# An antibody Fv against a bacterial translation initiation factor

The starting design was an antibody Fv modelled against the strands and adjoining loops of a bacterial translation initiation factor.

Target: MQPASPPAIRIGRQTAGRGGKGVTVVVGLPLAGPQLEELCKTLKRKCGCGGTVRGRTIEIQGDQRDRLVAELLALGYRDVKKAGG

Starting design: VH: EVQLVESGGGLVQPGGSLRLSCAASGFTFSRYMMNWVRQAPGKGLEWVGEIAVKKYNYTTHYAESVKGRFTISRDDSKNSLYLQMNSLKTEDTAVYYCARAVKFYSPPTGLTIYFDPWGQGTTVTVSS VL: DIVMTQTPLSLSVTPGQPASISCKSSQSLVSSNGKYSLNWVLQKPGQSPQRLIYEASNRFSGVPDRFSGSGSGTDFTLKISRVEAEDVGVYYCMQTFSDPTFGQGTKLEIK

The predicted pose of the binder on its target:
Amino acid sequence: MQPASPPAIRIGRQTAGRGGKGVTVVVGLPLAGPQLEELCKTLKRKCGCGGTVRGRTIEIQGDQRDRLVAELLALGYRDVKKAGG
Amino acid sequence: EVQLVESGGGLVQPGGSLRLSCAASGFTFSRYMMNWVRQAPGKGLEWVGEIAVKKYNYTTHYAESVKGRFTISRDDSKNSLYLQMNSLKTEDTAVYYCARAVKFYSPPTGLTIYFDPWGQGTTVTVSS
Amino acid sequence: DIVMTQTPLSLSVTPGQPASISCKSSQSLVSSNGKYSLNWVLQKPGQSPQRLIYEASNRFSGVPDRFSGSGSGTDFTLKISRVEAEDVGVYYCMQTFSDPTFGQGTKLEIK
């Protein structure tokens, strides 16, 4: 049996507590280390929000899902999908 | 059956070069990120590096211990993964395994990564 | 890099008795969704590594239920409830939270 590989990049929402506010999380990026930090810096600037790298993910403050899909596609990434509600 | 088979190992002198191959079968090779992991004699496992799929321009990432000396590439038409090793050092002596990275998405924001399968390994000995 | 520290490095167990292996990470392995990027891998004598456990506690198909994984944050444990002769080998924890790193390995032998 062969497991299917998941879609490459997903942008979802993680509630951080009060009233459903939280962070937007980008998972599945083909980057690590300095390249991931540089992308995080670019996305923070494009969104005008705080953000950080956690492991191999990027977290951006607030609900930036639509904006981040657009920005990643503009940067040349493919198979970028909004996830969650 | 999903298989990975490494080849190209051998004896090489310090400062030399060697190219390893990993032949894949039983799965759609082009859809998976691939990895190299090594194991020095009597020692534990050490990750060497990774290579992404074509839609991400085969982006690579390496452990610090090999950065600048090793290059990972792949040929999806031949279902093959490669490791070019240059400027070899005695501490590069190891069994080299290729491994398929399996990723799955756990909503809303989870991503699970594990290695399955692993190849059988090919031995590189760097010695004067 | 995230340092993974295994204890003990060697274990000698009477058949039928339990075994326990600890793995500690230098930083938390929790992802945004509360899952842990911690795997266990077994290398039997003369063989390549093979999968056992993912996300700290989930057994892969074909792995006997006498194997169990647990833990959270930085502290993880692999337990074998009743060791059998086929369980001999070296057990590694591996994190995939960032660039993969492995524990030093725990050699399990039958005495």

All structures and changes in binding described here were predictions, not measurements. H: and L: mark the antibody's heavy and light chains, each numbered sequentially, and unprefixed residues belong to the target.

H:Glu50 and L:Asp99 formed salt bridges with Arg56, and H:Lys55 formed one with Asp79. H:Tyr56 lay against Ile9, Pro30 and Tyr77, while CDR-H3 covered Arg10, Gly12, Val25 and Val27. L:Phe97 met the stretch from Arg54 to Arg56, and L:Ser32 hydrogen-bonded to Gln14 and Glu59. Each mutant was made from, and compared with, the best design so far, called the parent.

## 1. H:Glu50→Tyr/H:Ala52→Ile

In CDR-H2, H:Glu50 paired with Arg56, and H:Ala52 grazed Pro30. The mutant was expected to be a far weaker binder. It could not be placed reliably on the target. Lost charge pairing or added bulk may have been responsible.

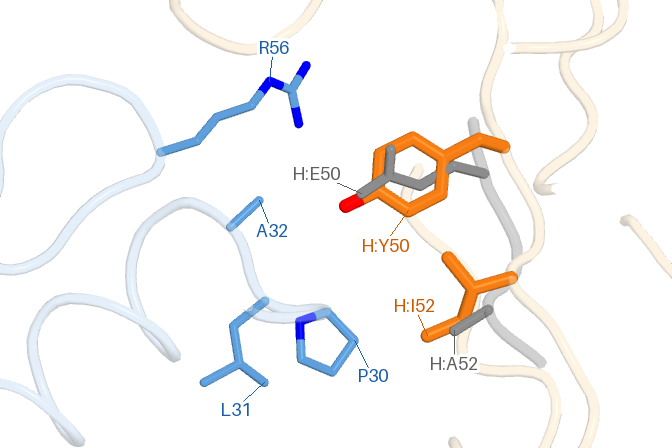
H:Glu50→Tyr/H:Ala52→Ile near Pro30 and Arg56, with old side chains gray, new ones orange and target residues blue. Throughout, dashed lines are the polar contacts of just the one model drawn; the description keeps to bonds found in a majority of the models.

## 2. L:Val30→Asp/L:Phe97→Glu

L:Val30 hydrogen-bonded through its backbone to Arg54. L:Phe97 rested on Arg54 and Gly55 and shared a backbone hydrogen bond with Arg56. A much weaker binder was predicted, with no dependable pose. Nearby arginines were apparently not enough to make this pair of acids favorable.

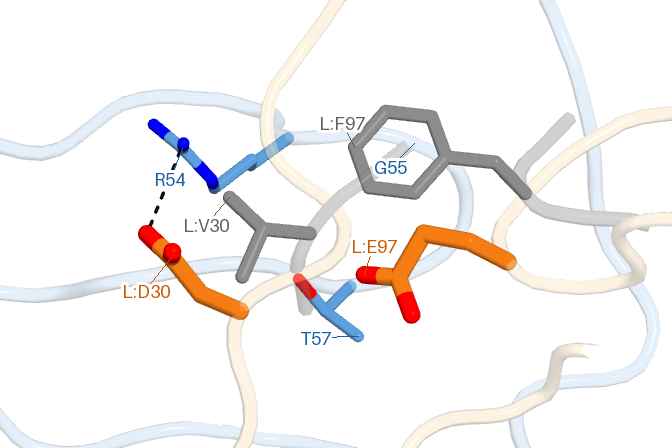
L:Val30→Asp/L:Phe97→Glu beside Arg54, Gly55 and Thr57.

## 3. L:Val30→Glu/L:Ser98→Asp

L:Val30 had its backbone bond to Arg54, while L:Ser98 in CDR-L3 only brushed Gly55 and Arg56. This mutant was expected to be a stronger binder and became the parent. L:Glu30 kept the backbone bond, and L:Asp98 lay against Gly55 and formed a salt bridge with Arg56. Extra negative charge plausibly suited this basic patch, although neither edit was tested alone.

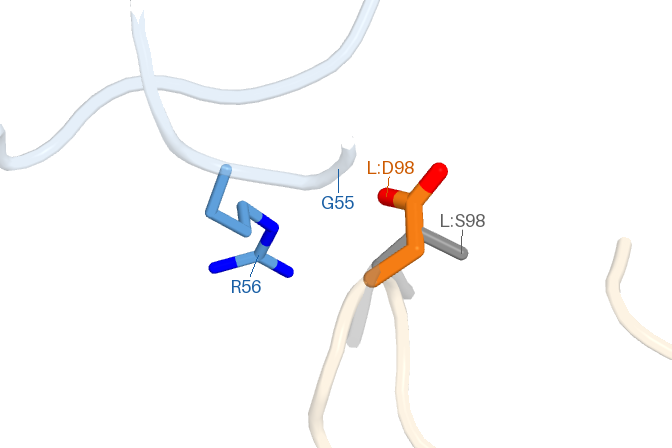
L:Ser98→Asp beside Gly55 and Arg56.

## 4. H:Tyr56→Asp

This CDR-H2 tyrosine covered Ile9 and Pro30 and hydrogen-bonded to the Arg78 backbone. Predicted binding weakened. Aspartate retained only the Pro30 contact, and the L:Asp98 salt bridge disappeared too. A short, charged side chain was probably a poor match for this nonpolar surface.

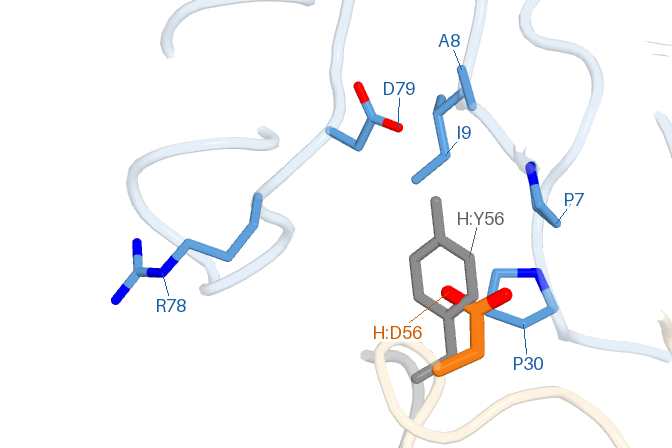
H:Tyr56→Asp near Ile9, Pro30 and Arg78.

## 5. H:Thr109→Tyr

In CDR-H3, H:Thr109 sat against Gly12, Arg13 and Val25 and hydrogen-bonded to Gln14. The edit was expected to give a weaker binder. Tyrosine touched Gly12 through Gln14 but lost the hydrogen bond and Val25. New contacts near the target's N-terminus accompanied the loss of the H:Tyr56 hydrogen bond and L:Asp98 salt bridge, suggesting that the larger ring shifted the fit.

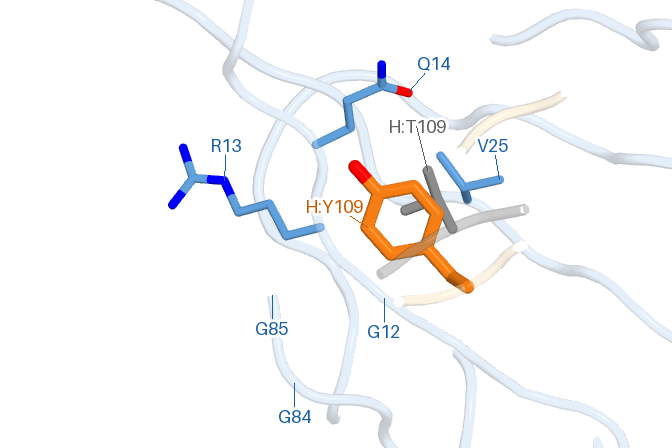
H:Thr109→Tyr with Gly12, Arg13, Gln14 and Val25.

## 6. H:Lys55→Asp

H:Lys55 in CDR-H2 lay against Asp79 in a salt bridge. With the charge reversed, a weaker binder was expected. The aspartate merely skimmed Arg78, and H:Tyr56 gained contact with Tyr77. The likely cost was exchanging attraction to Asp79 for repulsion.

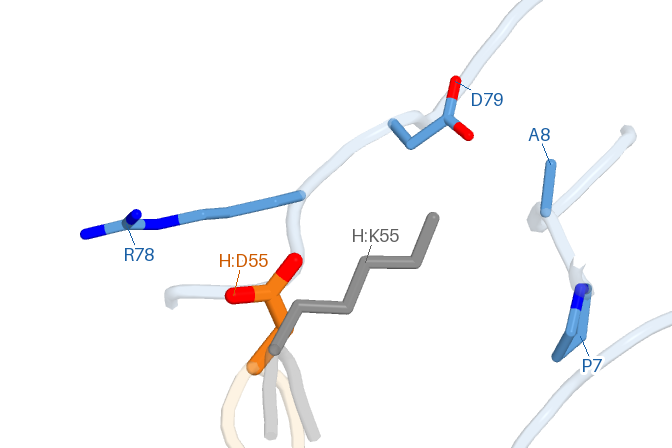
H:Lys55→Asp near Arg78 and Asp79.

## 7. H:Tyr32→His/H:Glu50→Arg

H:Tyr32 in CDR-H1 lightly touched Ala4 and Ser5, and H:Glu50 paired with Arg56. Predicted binding fell sharply, and no trustworthy pose emerged. An arginine facing Arg56 could repel it. Both mutants that removed H:Glu50 pointed to the value of its salt bridge, but each carried a second edit.

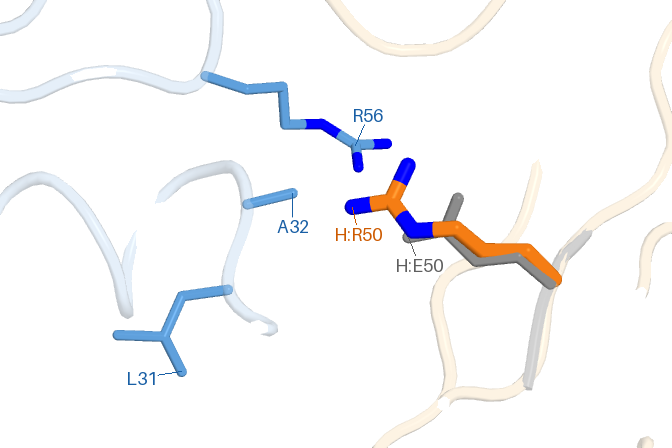
H:Glu50→Arg near Leu31, Ala32 and Arg56, with the mutant laid onto the parent's pose.

## 8. L:Phe97→Leu

This CDR-L3 ring lay over Arg54 and Gly55. The mutant was expected to be a far weaker binder. Leucine preserved the backbone bond to Arg56 but lost both packing contacts, and the H:Tyr56 hydrogen bond and L:Asp98 salt bridge also went. The site seemed to need a flat aromatic face, which hydrophobicity alone could not replace.

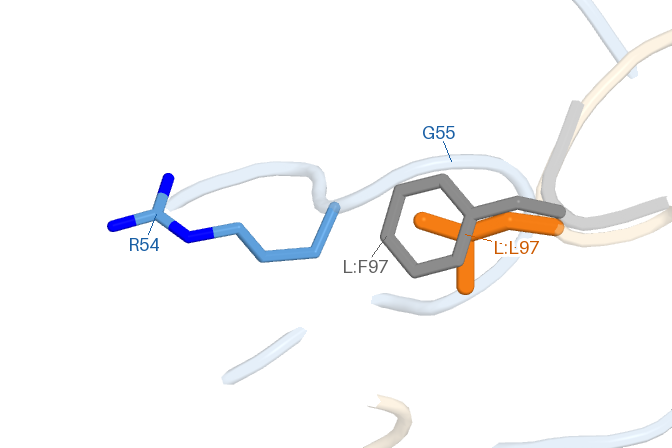
L:Phe97→Leu beside Arg54 and Gly55.

## 9. H:Phe104→Thr/H:Thr109→Tyr

H:Phe104 had no persistent target contact, whereas H:Thr109 touched Gly12, Arg13 and Val25 and bonded to Gln14. Together the edits were predicted to weaken binding. H:Thr104 found no steady partner, and H:Tyr109 kept only Gly12 and Val25. L:Ser32 also lost its hold on Gln14 and Val25. Both H:Tyr109 mutants lacked threonine's bond to Gln14, a plausible shared cause.

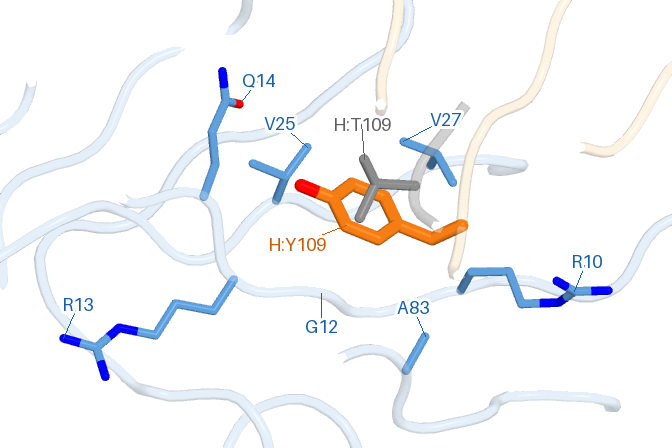
H:Thr109→Tyr near Gly12, Gln14 and Val25, with the parent laid onto the mutant's pose.

## 10. H:Phe104→Glu

The parent's CDR-H3 phenylalanine made no lasting contact with the target. Expected binding stayed about the same, and the parent was kept. Glutamate made no lasting contact either, which probably explained why so different a side chain was tolerated.

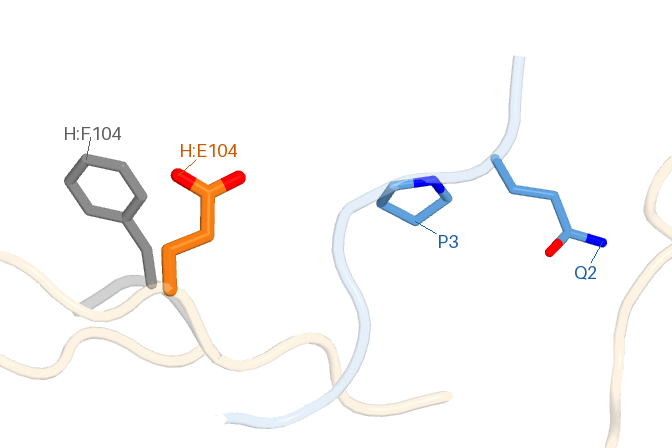
H:Phe104→Glu with Gln2 and Pro3.

## 11. L:Phe97→Glu/L:Pro100→Glu

L:Phe97 covered Arg54 and Gly55, and L:Pro100 just reached Arg56. A far weaker binder was expected, and its placement was uncertain. Losing proline may have loosened CDR-L3, but the leucine mutant suggested that losing the aromatic ring could suffice.

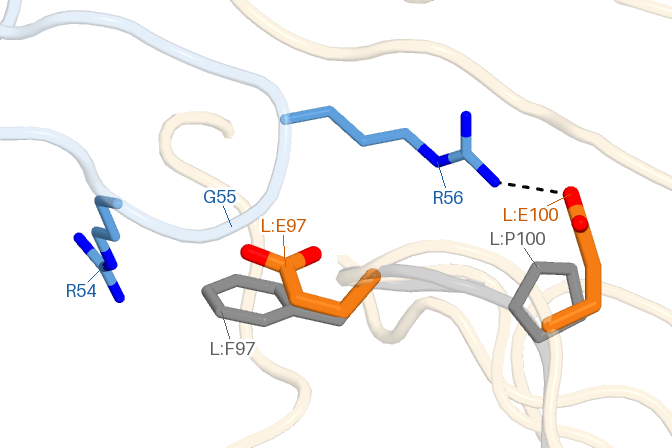
L:Phe97→Glu/L:Pro100→Glu beside Arg54, Gly55 and Arg56.

## 12. H:Val102→Leu

H:Val102 in CDR-H3 made glancing contact with Pro3. The prediction was essentially unchanged, so the edit was not carried forward. Leucine settled against Pro3, while the L:Asp98 salt bridge was lost. These changes may have cancelled, or neither mattered much.

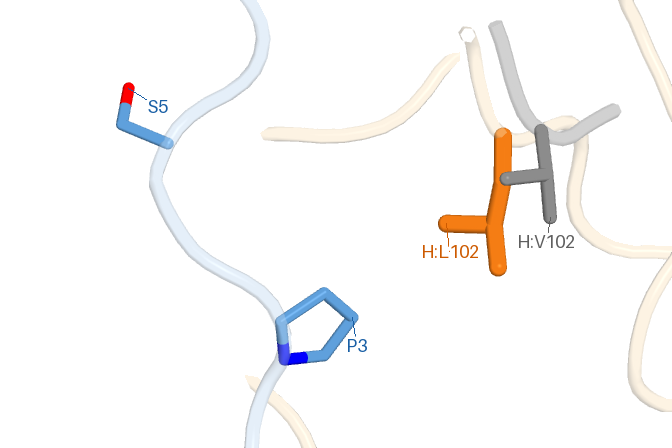
H:Val102→Leu near Pro3 and Ser5.

## 13. H:Met33→Tyr

H:Met33 in CDR-H1 had no consistent partner on the target. This mutant was expected to be a far stronger binder and became the parent. Tyrosine rested on Pro6, as now did H:Val53, while H:Arg31 reached Ser5 and H:Tyr32 reached Ala4. The rigid ring probably helped seat the target's N-terminal segment, outweighing the loss of the H:Tyr56 hydrogen bond.

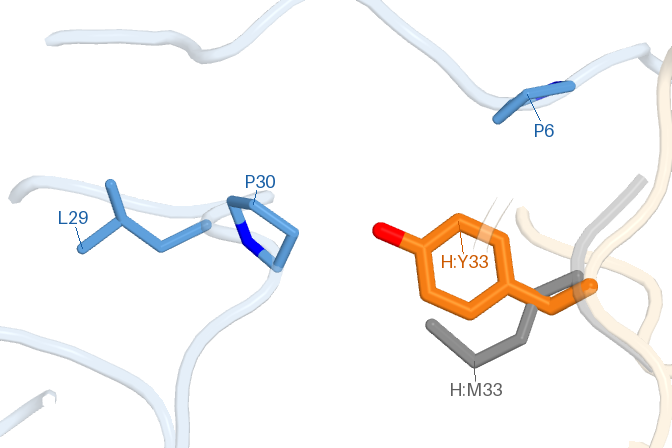
H:Met33→Tyr among Pro6, Leu29 and Pro30.

## 14. H:Tyr105→Gln

In CDR-H3, H:Tyr105 spanned Pro7, Arg10 and Val27. Its replacement was expected to be a weaker binder. Glutamine added hydrogen bonds to Arg10 and the Ala8 backbone but lost Val27, and H:Tyr32 and H:Tyr33 lost their contacts with Ala4 and Pro6. The new bonds, which must compete with water, apparently could not repay the lost packing.

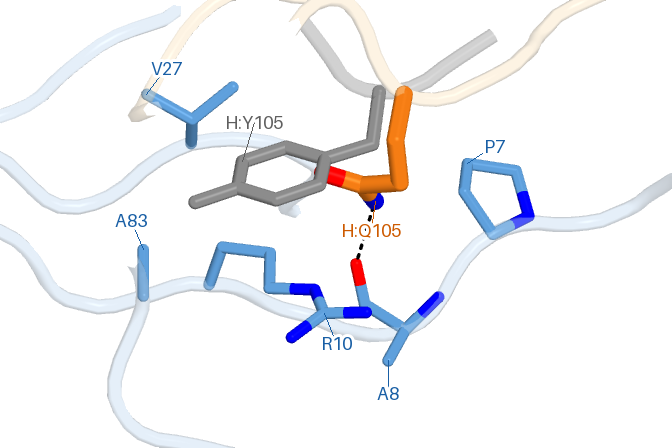
H:Tyr105→Gln with Pro7, Ala8, Arg10 and Val27.

## 15. L:Asp99→Leu

L:Asp99 in CDR-L3 formed a salt bridge with Arg56. A stronger binder was predicted, and this mutant became the parent. Leucine nestled against Ala32 and Arg56, while the backbone bond of L:Ser32 switched from Gln14 to Arg18. With H:Glu50 already pairing with Arg56, nonpolar contact may have been worth more here than another charge.

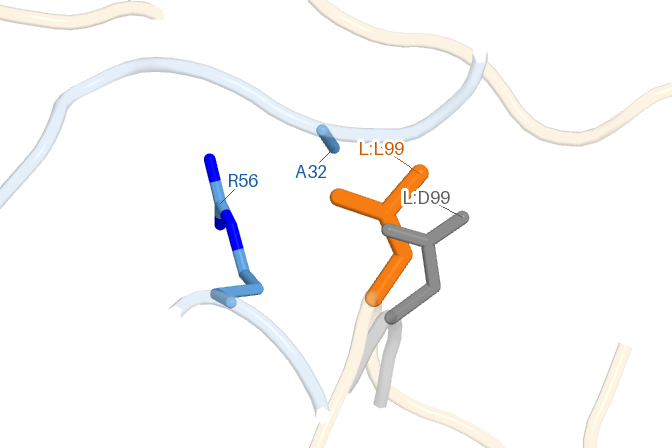
L:Asp99→Leu beside Ala32 and Arg56.

## 16. H:Lys103→Trp

H:Lys103 in CDR-H3 grazed Ala4 and Ser5. The mutant was expected to bind about as well as the parent, which was retained. Tryptophan lay on Ala4 and Pro7, and its backbone bonded to Ala4 and Ser5. H:Arg31 also gained contacts, but H:Tyr105 lost Val27. The contacts did not clearly explain the lack of benefit.

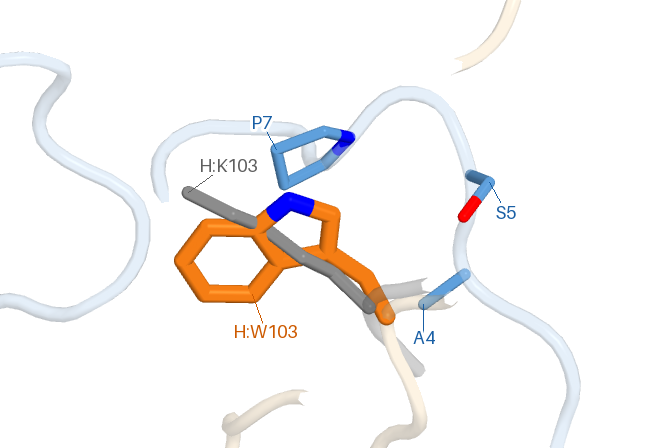
H:Lys103→Trp near Ala4, Ser5 and Pro7.

## What the target wants from a binder

The best design combined H:Met33→Tyr/L:Val30→Glu/L:Ser98→Asp/L:Asp99→Leu and was expected to be a far stronger binder than the start. In its confidently modelled interface, H:Tyr33 rested on Pro30 rather than Pro6, and the L:Asp98 salt bridge was absent, so those earlier contacts deserve caution.

Final design: VH: EVQLVESGGGLVQPGGSLRLSCAASGFTFSRYYMNWVRQAPGKGLEWVGEIAVKKYNYTTHYAESVKGRFTISRDDSKNSLYLQMNSLKTEDTAVYYCARAVKFYSPPTGLTIYFDPWGQGTTVTVSS VL: DIVMTQTPLSLSVTPGQPASISCKSSQSLESSNGKYSLNWVLQKPGQSPQRLIYEASNRFSGVPDRFSGSGSGTDFTLKISRVEAEDVGVYYCMQTFDLPTFGQGTKLEIK

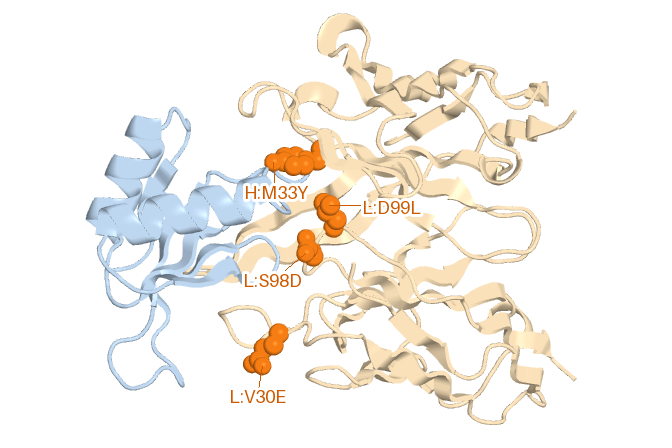
The final complex, with the target pale blue, the binder pale orange and side chains that differ from the start as orange spheres.

The predictions favored aromatic side chains at the main packing sites: L:Phe97 over Arg54 and Gly55, H:Tyr56 on Ile9 and Pro30, H:Tyr105 across Arg10 and Val27, and H:Tyr33 near Pro6 and Pro30. They also favored small, polar H:Thr109 beside Gln14, positive H:Lys55 facing Asp79, and nonpolar L:Leu99 against Ala32 and Arg56. Support for the acids H:Glu50, L:Glu30 and L:Asp98 came only from paired edits.

The changes to avoid were removing the rings of L:Phe97, H:Tyr56 or H:Tyr105, putting a bulky ring at H:Thr109, and reversing the charges facing Asp79 or, probably, Arg56. Single edits at H:Val102, H:Lys103 and H:Phe104 left predicted binding about the same, even when they added contacts.